Trp129 is the most distinctive residue of the surface considered here: a broad, flat aromatic side chain on a strand of the ribitol operon repressor from Klebsiella. The same surface includes other greasy strand residues (Ile73, Met75, Val131, Val153, Leu155) and a helical stretch in which Tyr84, Ile88, Phe92 and Met95 alternate with the positive charges of Arg83, Arg91 and Arg99. Lys69 and Asp156, on loops, add one charge of each sign.

The sequence used, which may be only one domain of the protein, was as follows.

Target: MTQVGKMKKITIYDLAELSGVSASAVSAILNGNWKKRRISAKLAEKVTRIAEEQGYAINRQASMLRSKKSHVIGMIIPKYDNRYFGSIAERFEEMARERGLLPIITCTRRRPELEIEAVKAMLSWQVDWVVATGATNPDKISALCQQAGVPTVNLDLPGSLAVGDFG

The binder was a minibinder of 63 residues, built mainly from two helices.

Starting design: DEDEEVEEEIAEMLAEFVFEVYEMYRNNDAEEYAKLMKEAKKELRKQIKNVLKKAKEEEEEEQ

Computed backbone of the complex, before any changes:
Amino acid sequence: MTQVGKMKKITIYDLAELSGVSASAVSAILNGNWKKRRISAKLAEKVTRIAEEQGYAINRQASMLRSKKSHVIGMIIPKYDNRYFGSIAERFEEMARERGLLPIITCTRRRPELEIEAVKAMLSWQVDWVVATGATNPDKISALCQQAGVPTVNLDLPGSLAVGDFG
Amino acid sequence: DEDEEVEEEIAEMLAEFVFEVYEMYRNNDAEEYAKLMKEAKKELRKQIKNVLKKAKEEEEEEQ
């Protein structure tokens, strides 16, 4: 039982005690409001470091600061009534749910303008991941996602083996 | 029927690949991710080739 801190959640009040500041200040720091509160960057870094060492909100706060993560992943397919695309979509949705991710799927009917529109919509909703299969213009999808800092995977049809992707 | 099985097997492999890439992306910095992704794509292509080659051999046997 050497992992008492891991078994027992460290509270914001524990961090306040360790840092020598109020719980309100710790909260402001971990929520990114320390500049508005006129808290020094040095103190903000100290509190953040202590939180990280204790396994507290640096995991939650660092995840939220770095993540800007919606936990939503998107898939773009050309047609629902195709066995290949339907199978991929079904498995995608199943595996996403197993991982606590919200899958969203949209159909472009092989129209390039709908394809681009879908990508832009997904990016505006800050999806964590864009997957396209059978895309009409996979390079353009990849470029849009890369510009937005969103990873993408373009899956091709059997026989082409063009699995193109960027992080 | 056999084409249907091949398509479904490839779809399964592709779906699994997406989530392997997702985990690699989440757990690694950009440089390490690029290395892992390059190797994962190579392995996936090899696996898909094997599935297609096996399906072709079965088709020729039924010739």

Every structure and outcome below was computed: the changes in binding are predictions, and none was measured at the bench. For the starting design, the modelling gave no binding pose that could be trusted. Each variant was built on the best design so far and compared with it.

### Variant 1: F17Y

The edit F17Y added a hydroxyl group to an aromatic residue in the middle of the binder's first helix. By the score, the variant was level with the starting design, which remained the best design so far. Neither Phe17 nor Tyr17 had a reliably modelled position against the target, so the contacts could not explain the result.

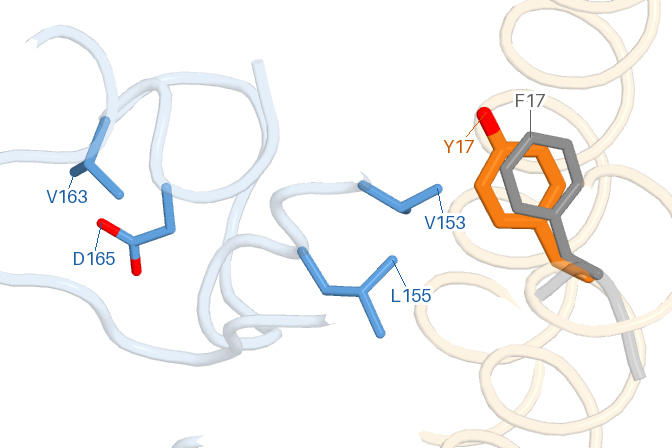
Close-up of F17Y, with the old side chain in gray, the new one in orange, and the target's Val153, Leu155, Val163 and Asp165 in blue. In every panel, a dashed line is a polar contact in that particular model; the discussion ignores those that don't recur across predictions.

### Variant 2: E4T/I10A

Two edits in the first helix replaced a charged residue with a small polar one (E4T) and trimmed a greasy one (I10A). The variant was predicted to bind worse and was set aside. With no trustworthy pose before or after, the drop could be assigned neither to the lost charge nor to the lost bulk.

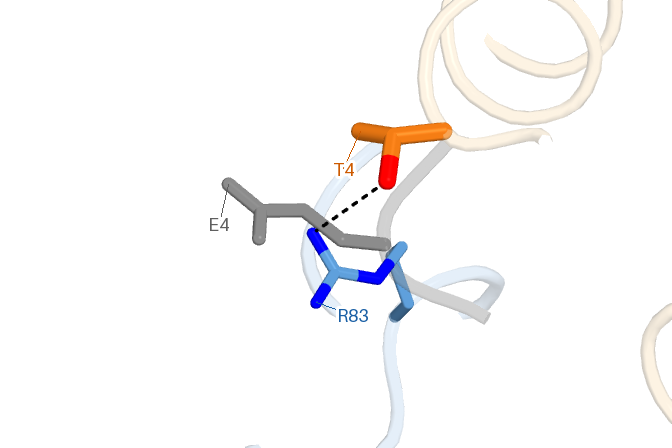
Close-up of E4T, with the old binder laid onto the new pose and the target's Arg83 drawn.

### Variant 3: E8L/R45M

Here a charge was removed from each helix: E8L in the first, R45M in the second. The score barely moved, and the best design so far stayed in place. Both edits exchanged a charged side chain for a greasy one, but the poses were too uncertain to show what either residue met on the target.

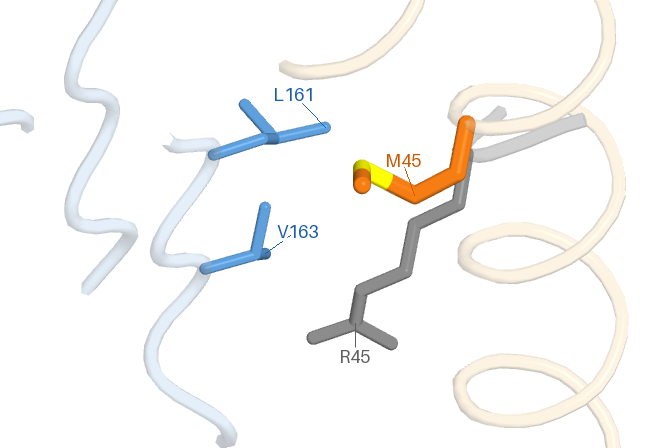
Close-up of R45M, with the target's Leu161 and Val163 drawn.

### Variant 4: E12R/L44F

E12R reversed a charge in the first helix, while L44F enlarged a greasy side chain in the second. The variant scored neither clearly above nor clearly below the starting design, which was retained. Again no dependable contacts were available, and two opposing effects could not be ruled out.

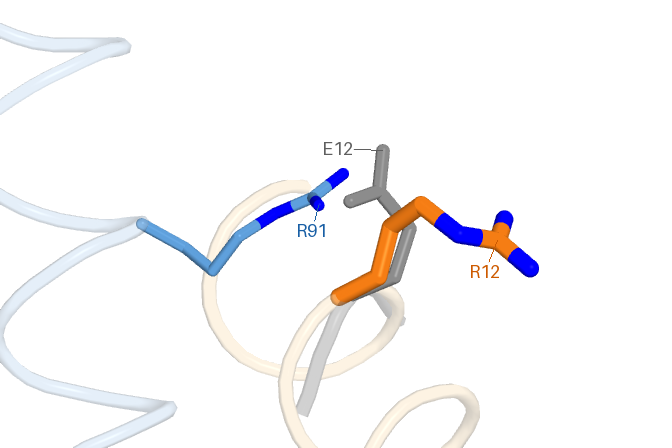
Close-up of E12R, with the old binder laid onto the new pose and the target's Arg91 drawn.

### Variant 5: A11V

A single edit, A11V, gave a small residue of the first helix a larger, branched side chain. The modelled interface improved, and the variant became the best design so far. Ala11 had no reliable placement, whereas Val11 was modelled against the target's Tyr84, Ser87 and Ile88. The extra greasy surface probably suited this patch, especially Ile88 and the ring of Tyr84. Because the edit was made alone, the gain belongs to it.

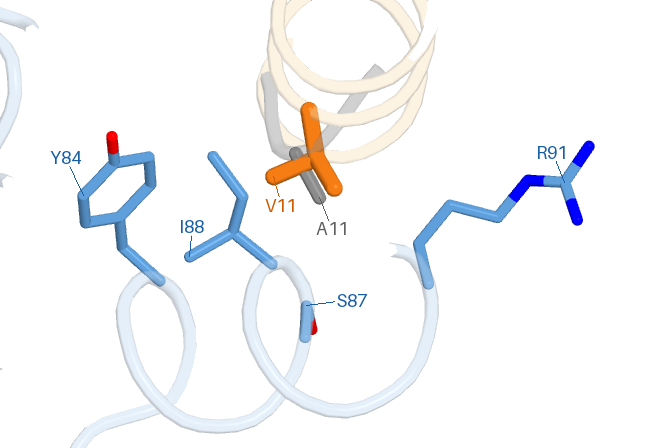
Close-up of A11V, with the target's Tyr84, Ser87, Ile88 and Arg91 drawn.

### Variant 6: D3Y

Near the start of the first helix, D3Y replaced a small acid with a large aromatic residue. The prediction was essentially unchanged, and the edit was not carried forward. Asp3 had made no lasting contact; Tyr3 lay against the target's Phe166 as the whole pose shifted. One more aromatic contact was evidently not enough, in that pose, to raise the score.

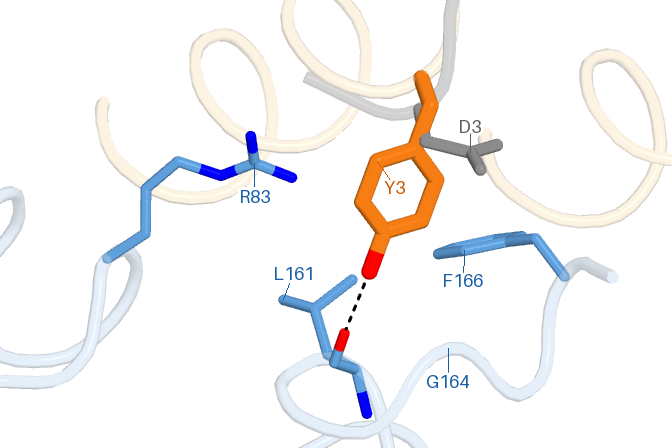
Close-up of D3Y, with the target's Arg83, Leu161, Gly164 and Phe166 drawn.

### Variant 7: V18I/Y25A

V18I lengthened a greasy side chain in the first helix, and Y25A cut an aromatic one back to a methyl group near that helix's end. Together they left the score about where it was, so Val18 and Tyr25 were kept. Val18 had met Val131 and Leu155 of the target; Ile18 met these and Phe92 as well. Tyr25 had rested on Pro151, and Ala25 still touched Pro151 and Trp129. Elsewhere, the binder's Leu14 lost Ile88. These small gains and losses may have cancelled.

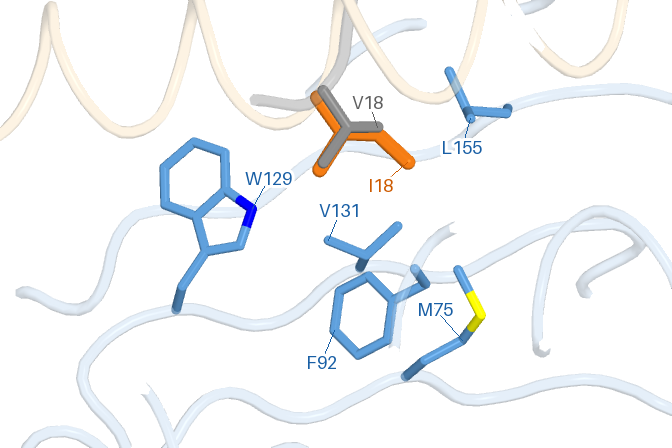
Close-up of V18I, with the target's Met75, Phe92, Trp129, Val131 and Leu155 drawn.

### Variant 8: I10F/Y25S

Both edits fell in the first helix: I10F brought in a larger aromatic residue, and Y25S replaced an aromatic residue with a small polar one. The variant was inferior by the score and was dropped. Ile10 had only grazed the target's Leu161, while Tyr25 had lain against Pro151. Neither replacement had a dependable position. Losing the greasy ring beside Pro151 may have contributed, but the two edits were not separated.

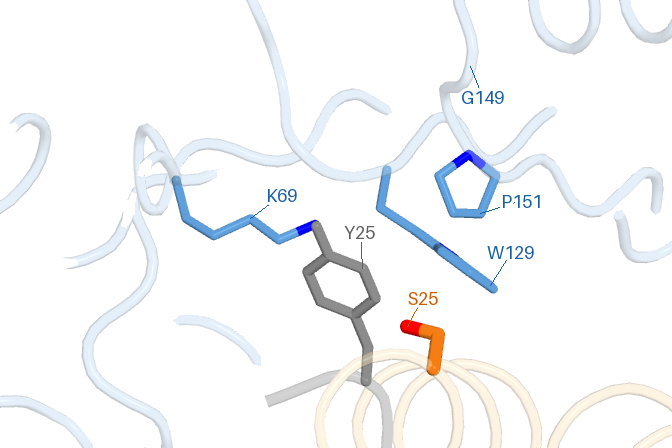
Close-up of Y25S, with the target's Lys69, Trp129, Gly149 and Pro151 drawn.

### Variant 9: V11L/F19W

V11L and F19W each placed a larger greasy side chain in the first helix. The modelled interface deteriorated, and the best design so far was unchanged. Phe19 had been surrounded by the target's Ile73, Phe92, Met95, Ala96 and Arg99, but Trp19 made no lasting contact. Val11 had met Tyr84, Ser87 and Ile88; Leu11 instead met Trp129 in a different pose. The bulkier side chains perhaps could not be accommodated in the old arrangement, though which one mattered is unknown.

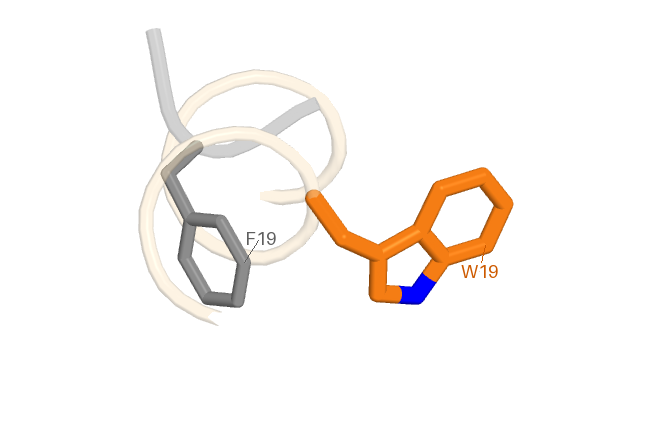
Close-up of F19W, with the old binder laid onto the new pose and no target residue close enough to be drawn.

### Variant 10: V6T/E7V/E8D/E59A

Three neighbouring edits in the first helix, V6T, E7V and E8D, were combined with E59A near the end of the second. This variant scored above its predecessor and became the best design so far. Glu7 had touched the target's Arg83 and Tyr84 and paired its charge with Arg83. Val7 kept the contacts without the charge, and Asp8 now formed the salt bridge to Arg83. The change probably retained the charge pairing while adding greasy surface. Positions 6 and 59 made no steady contact before or after, and the gain belongs to the set.

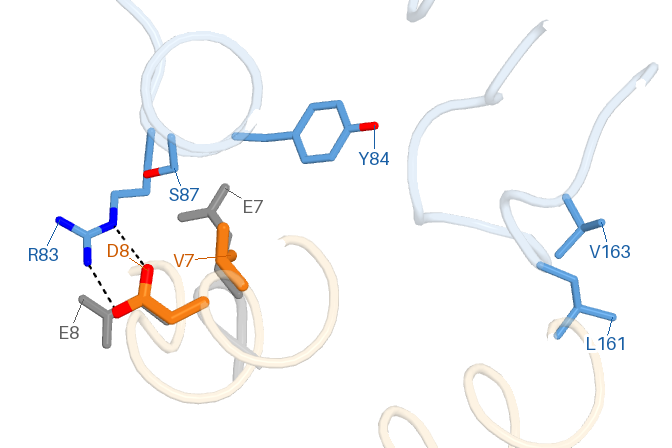
Close-up of E7V and E8D, with the target's Arg83, Tyr84, Ser87, Leu161 and Val163 drawn.

### Variant 11: E4Y/Y25I

E4Y put an aromatic residue in place of an acid, and Y25I put an aliphatic one in place of an aromatic, at opposite ends of the first helix. The variant was predicted to bind far worse and was not kept. Glu4 had lain against the target's Arg83, and Tyr25 against Trp129 and Pro151; neither new residue had a trustworthy pose. Losing a negative charge near Arg83 may have hurt, as may losing the ring near Trp129.

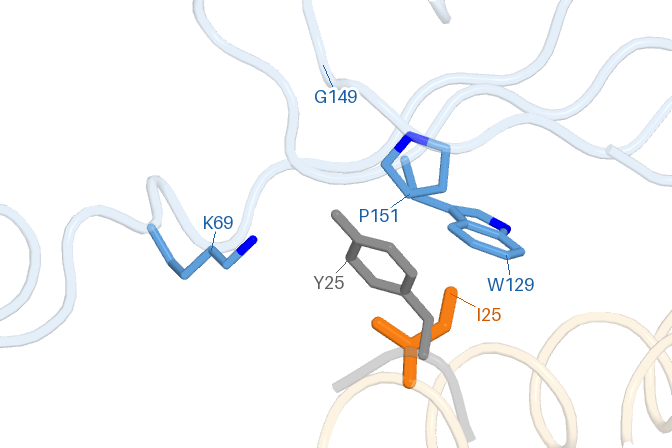
Close-up of Y25I, with the variant laid onto the earlier design's pose and the target's Lys69, Trp129, Gly149 and Pro151 drawn.

### Variant 12: E4D

E4D shortened the acid at position 4 while keeping its charge. The result was a tie, and Glu4 remained in the best design so far. Both Glu4 and Asp4 lay against the target's Arg83, and Phe17 of the binder also gained contact with Leu155. With the negative charge preserved, the shorter side chain seemed to be tolerated.

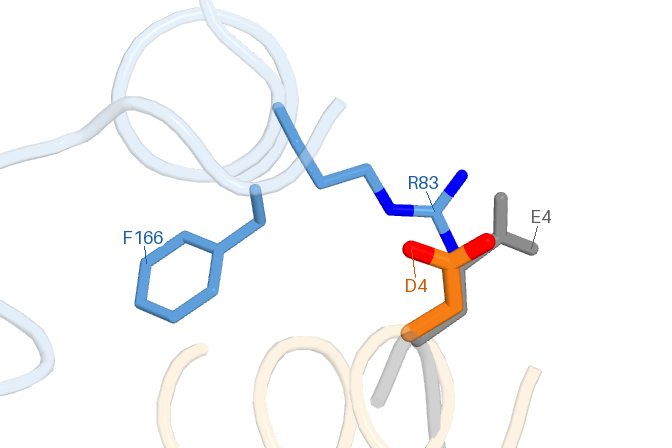
Close-up of E4D, with the target's Arg83 and Phe166 drawn.

### Variant 13: F19Y/Y25A/M37F/I48W

Two edits altered aromatic residues of the first helix (F19Y, Y25A), and two enlarged or reshaped greasy residues of the second (M37F, I48W). The modelled interface deteriorated severely, and none of the four was retained. Phe19 had occupied the pocket of Ile73, Phe92, Met95, Ala96 and Arg99, Tyr25 had met Trp129 and Pro151, and Met37 had touched Phe166; Ile48 had hardly reached Val163. No reliable pose survived. A polar hydroxyl in the greasy pocket is one possible cause among several.

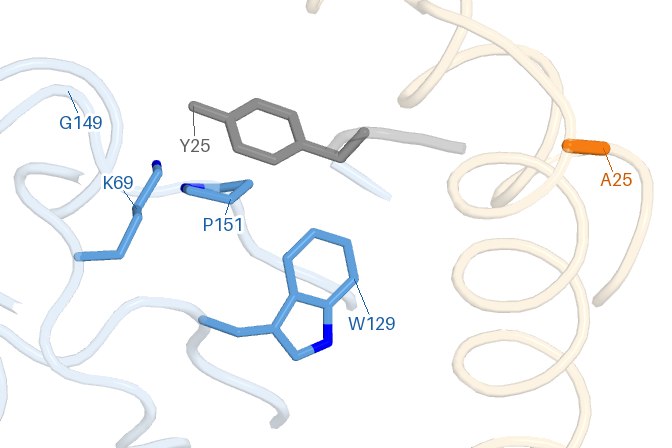
Close-up of Y25A, with the variant laid onto the earlier design's pose and the target's Lys69, Trp129, Gly149 and Pro151 drawn.

### Variant 14: I10M/F19M/Y22V/K49Y

I10M, F19M and Y22V changed greasy or aromatic residues of the first helix, while K49Y changed a lysine in the second. As a group they scored below the best design so far and were discarded. Met19 kept Phe92, Met95, Ala96 and Arg99 but lost Ile73. Val22 kept Trp129 but not the Ile73 and Leu101 that Tyr22 had also met. Met10 lost Pro158, Glu4 lost Arg83, and position 49 was idle throughout. The loss of greasy and aromatic contact probably contributed, in a pose that had also shifted.

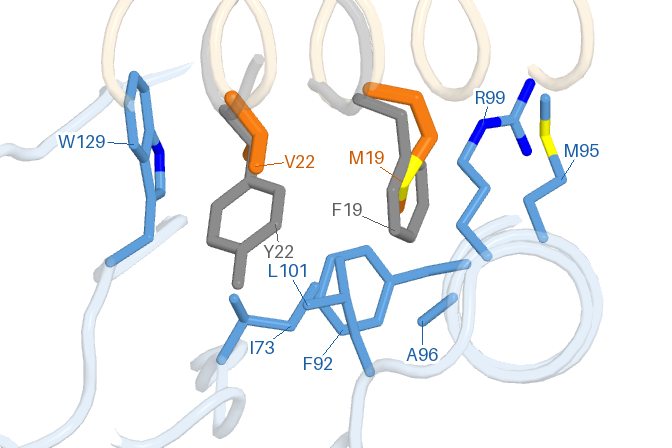
Close-up of F19M and Y22V, with the old binder laid onto the new pose and the target's Ile73, Phe92, Met95, Ala96, Arg99, Leu101 and Trp129 drawn.

### Variant 15: I10T/E16V

In the first helix, I10T made a greasy residue polar and E16V made an acid greasy. The score showed no real difference, so both original residues stayed. Thr10 lost the contact Ile10 had made with the target's Pro158. Val16 left Met95 for Ile12 and Ser27, as the pose shifted. There, Glu9 paired with Arg37, and Glu12 formed a hydrogen bond to Ser27. These new contacts may have offset those given up.

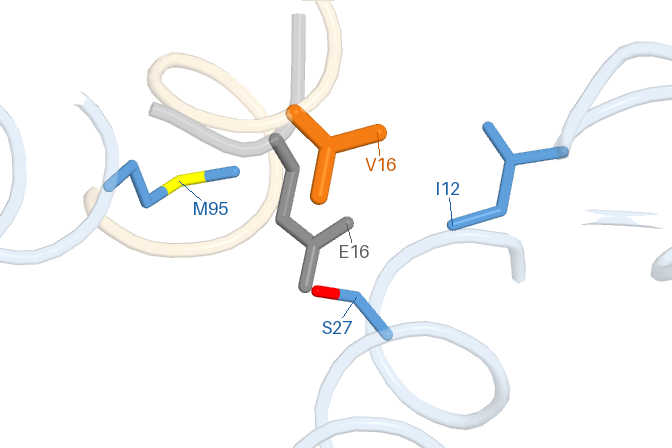
Close-up of E16V, with the old binder laid onto the new pose and the target's Ile12, Ser27 and Met95 drawn.

### Variant 16: R26E/M37F

R26E reversed a charge at the end of the first helix, and M37F exchanged one greasy residue for another in the second. The variant was superior by the score and became the best design so far. Arg26 had made no steady contact, whereas Glu26 formed a salt bridge with the target's Lys69. Phe37 gave up Phe166 for a glancing touch on Val153, and Phe17 gained Leu155. The new pairing of opposite charges is the likeliest contributor, though M37F and a shift in pose came with it.

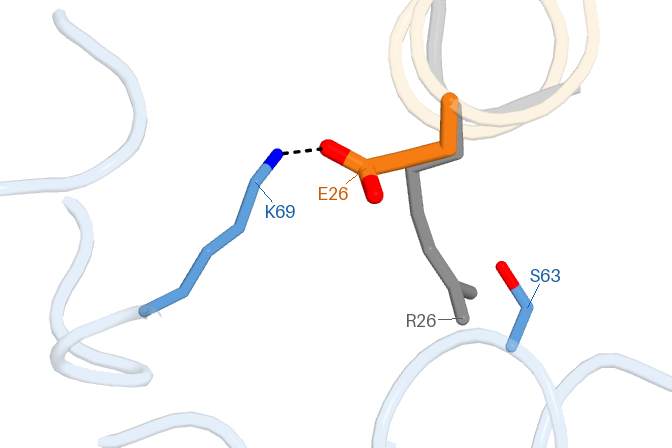
Close-up of R26E, with the old binder laid onto the new pose and the target's Ser63 and Lys69 drawn.

### Variant 17: D3Y/Y22M

D3Y returned, now joined by Y22M, which replaced an aromatic residue of the first helix with a flexible greasy one. This time the variant was predicted to bind better, and both edits were carried forward. Tyr3 met the target's Arg83, where Asp3 had made no steady contact. Met22 kept Trp129 but lost Leu101. The new contact at Arg83 may have outweighed that loss; the share due to each edit remains open.

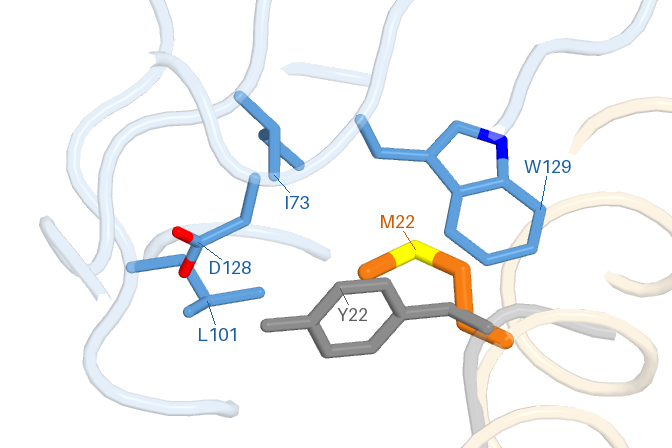
Close-up of Y22M, with the target's Ile73, Leu101, Asp128 and Trp129 drawn.

### Variant 18: L14N/A15L

Adjacent edits in the first helix made one greasy residue polar (L14N) and enlarged a small one (A15L). The modelled interface improved again, and the variant replaced the best design so far. Leu14 had met Tyr84, Leu155 and Leu157; Asn14 kept Leu155 and formed a hydrogen bond to Tyr84. Ala15 had touched only Arg91, while Leu15 also reached Ile88, Phe92 and Met95. The larger greasy surface probably helped, but the pose shifted too: Val7 gained Leu161, Ile10 gained Pro158, Lys41 gained a hydrogen bond to the backbone of Asn154, and Leu52 lost Pro158.

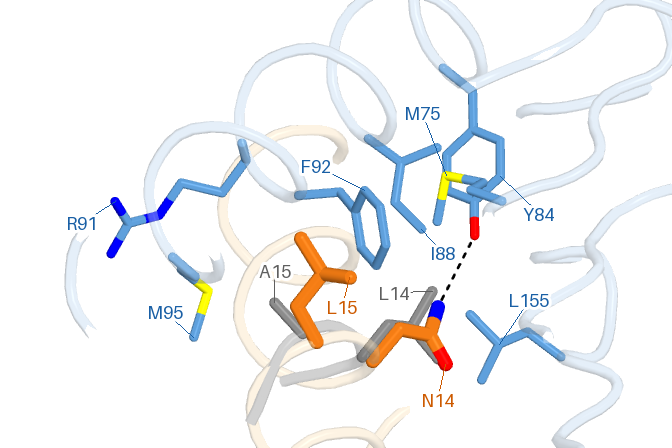
Close-up of A15L and L14N, with the old binder laid onto the new pose and the target's Met75, Tyr84, Ile88, Arg91, Phe92, Met95 and Leu155 drawn.

### The final design and what the target wants

This last variant was the best overall, predicted to bind far better than the starting design, with a confidently modelled interface.

Final design: DEYEETVDEIVEMNLEFVFEVMEMYENNDAEEYAKLFKEAKKELRKQIKNVLKKAKEEAEEEQ

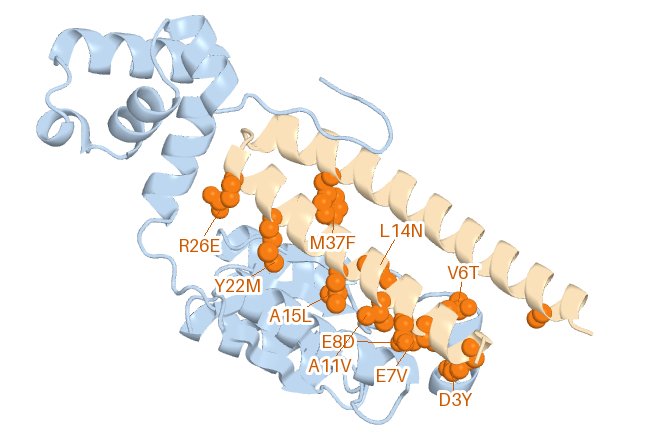
The whole final complex, with the target in pale blue, the binder in pale orange, and the side chains that differ from the start as orange spheres.

The first helix carried most of the interface. The predictions favored greasy side chains along its centre: Val11 beside Tyr84 and Ile88, Leu15 beside Ile88, Phe92 and Met95, and Val18 beside Val131 and Leu155. Only Val11 was supported by an edit made alone. Phe19 filled the pocket of Ile73, Phe92, Met95, Ala96 and Arg99. Trp, Tyr and Met there all appeared in variants that scored worse, always alongside other edits, so keeping Phe is the cautious choice.

Near Trp129, Met22 and Tyr25 were the favored pair. Replacing Tyr25 with Ser or Ile accompanied losses, but Ala was neutral in one combination and part of a severe loss in another; the need for an aromatic residue there is likely rather than settled.

Charge should complement the target. Acids suited the positions facing Arg83 (Glu4, Asp8), Arg91 (Glu12) and Lys69 (Glu26), and at position 4 Asp served as well as Glu. On the second helix, Lys41 and Arg45 paired with Asp156. Tyr3 could also lie against Arg83, but its benefit appeared only alongside Y22M, in a later design.

The predictions therefore advise against giving up the acid near Arg83, disturbing Phe19, or assuming that a larger greasy residue is always better: V11L came with a loss, although A11V had brought a gain.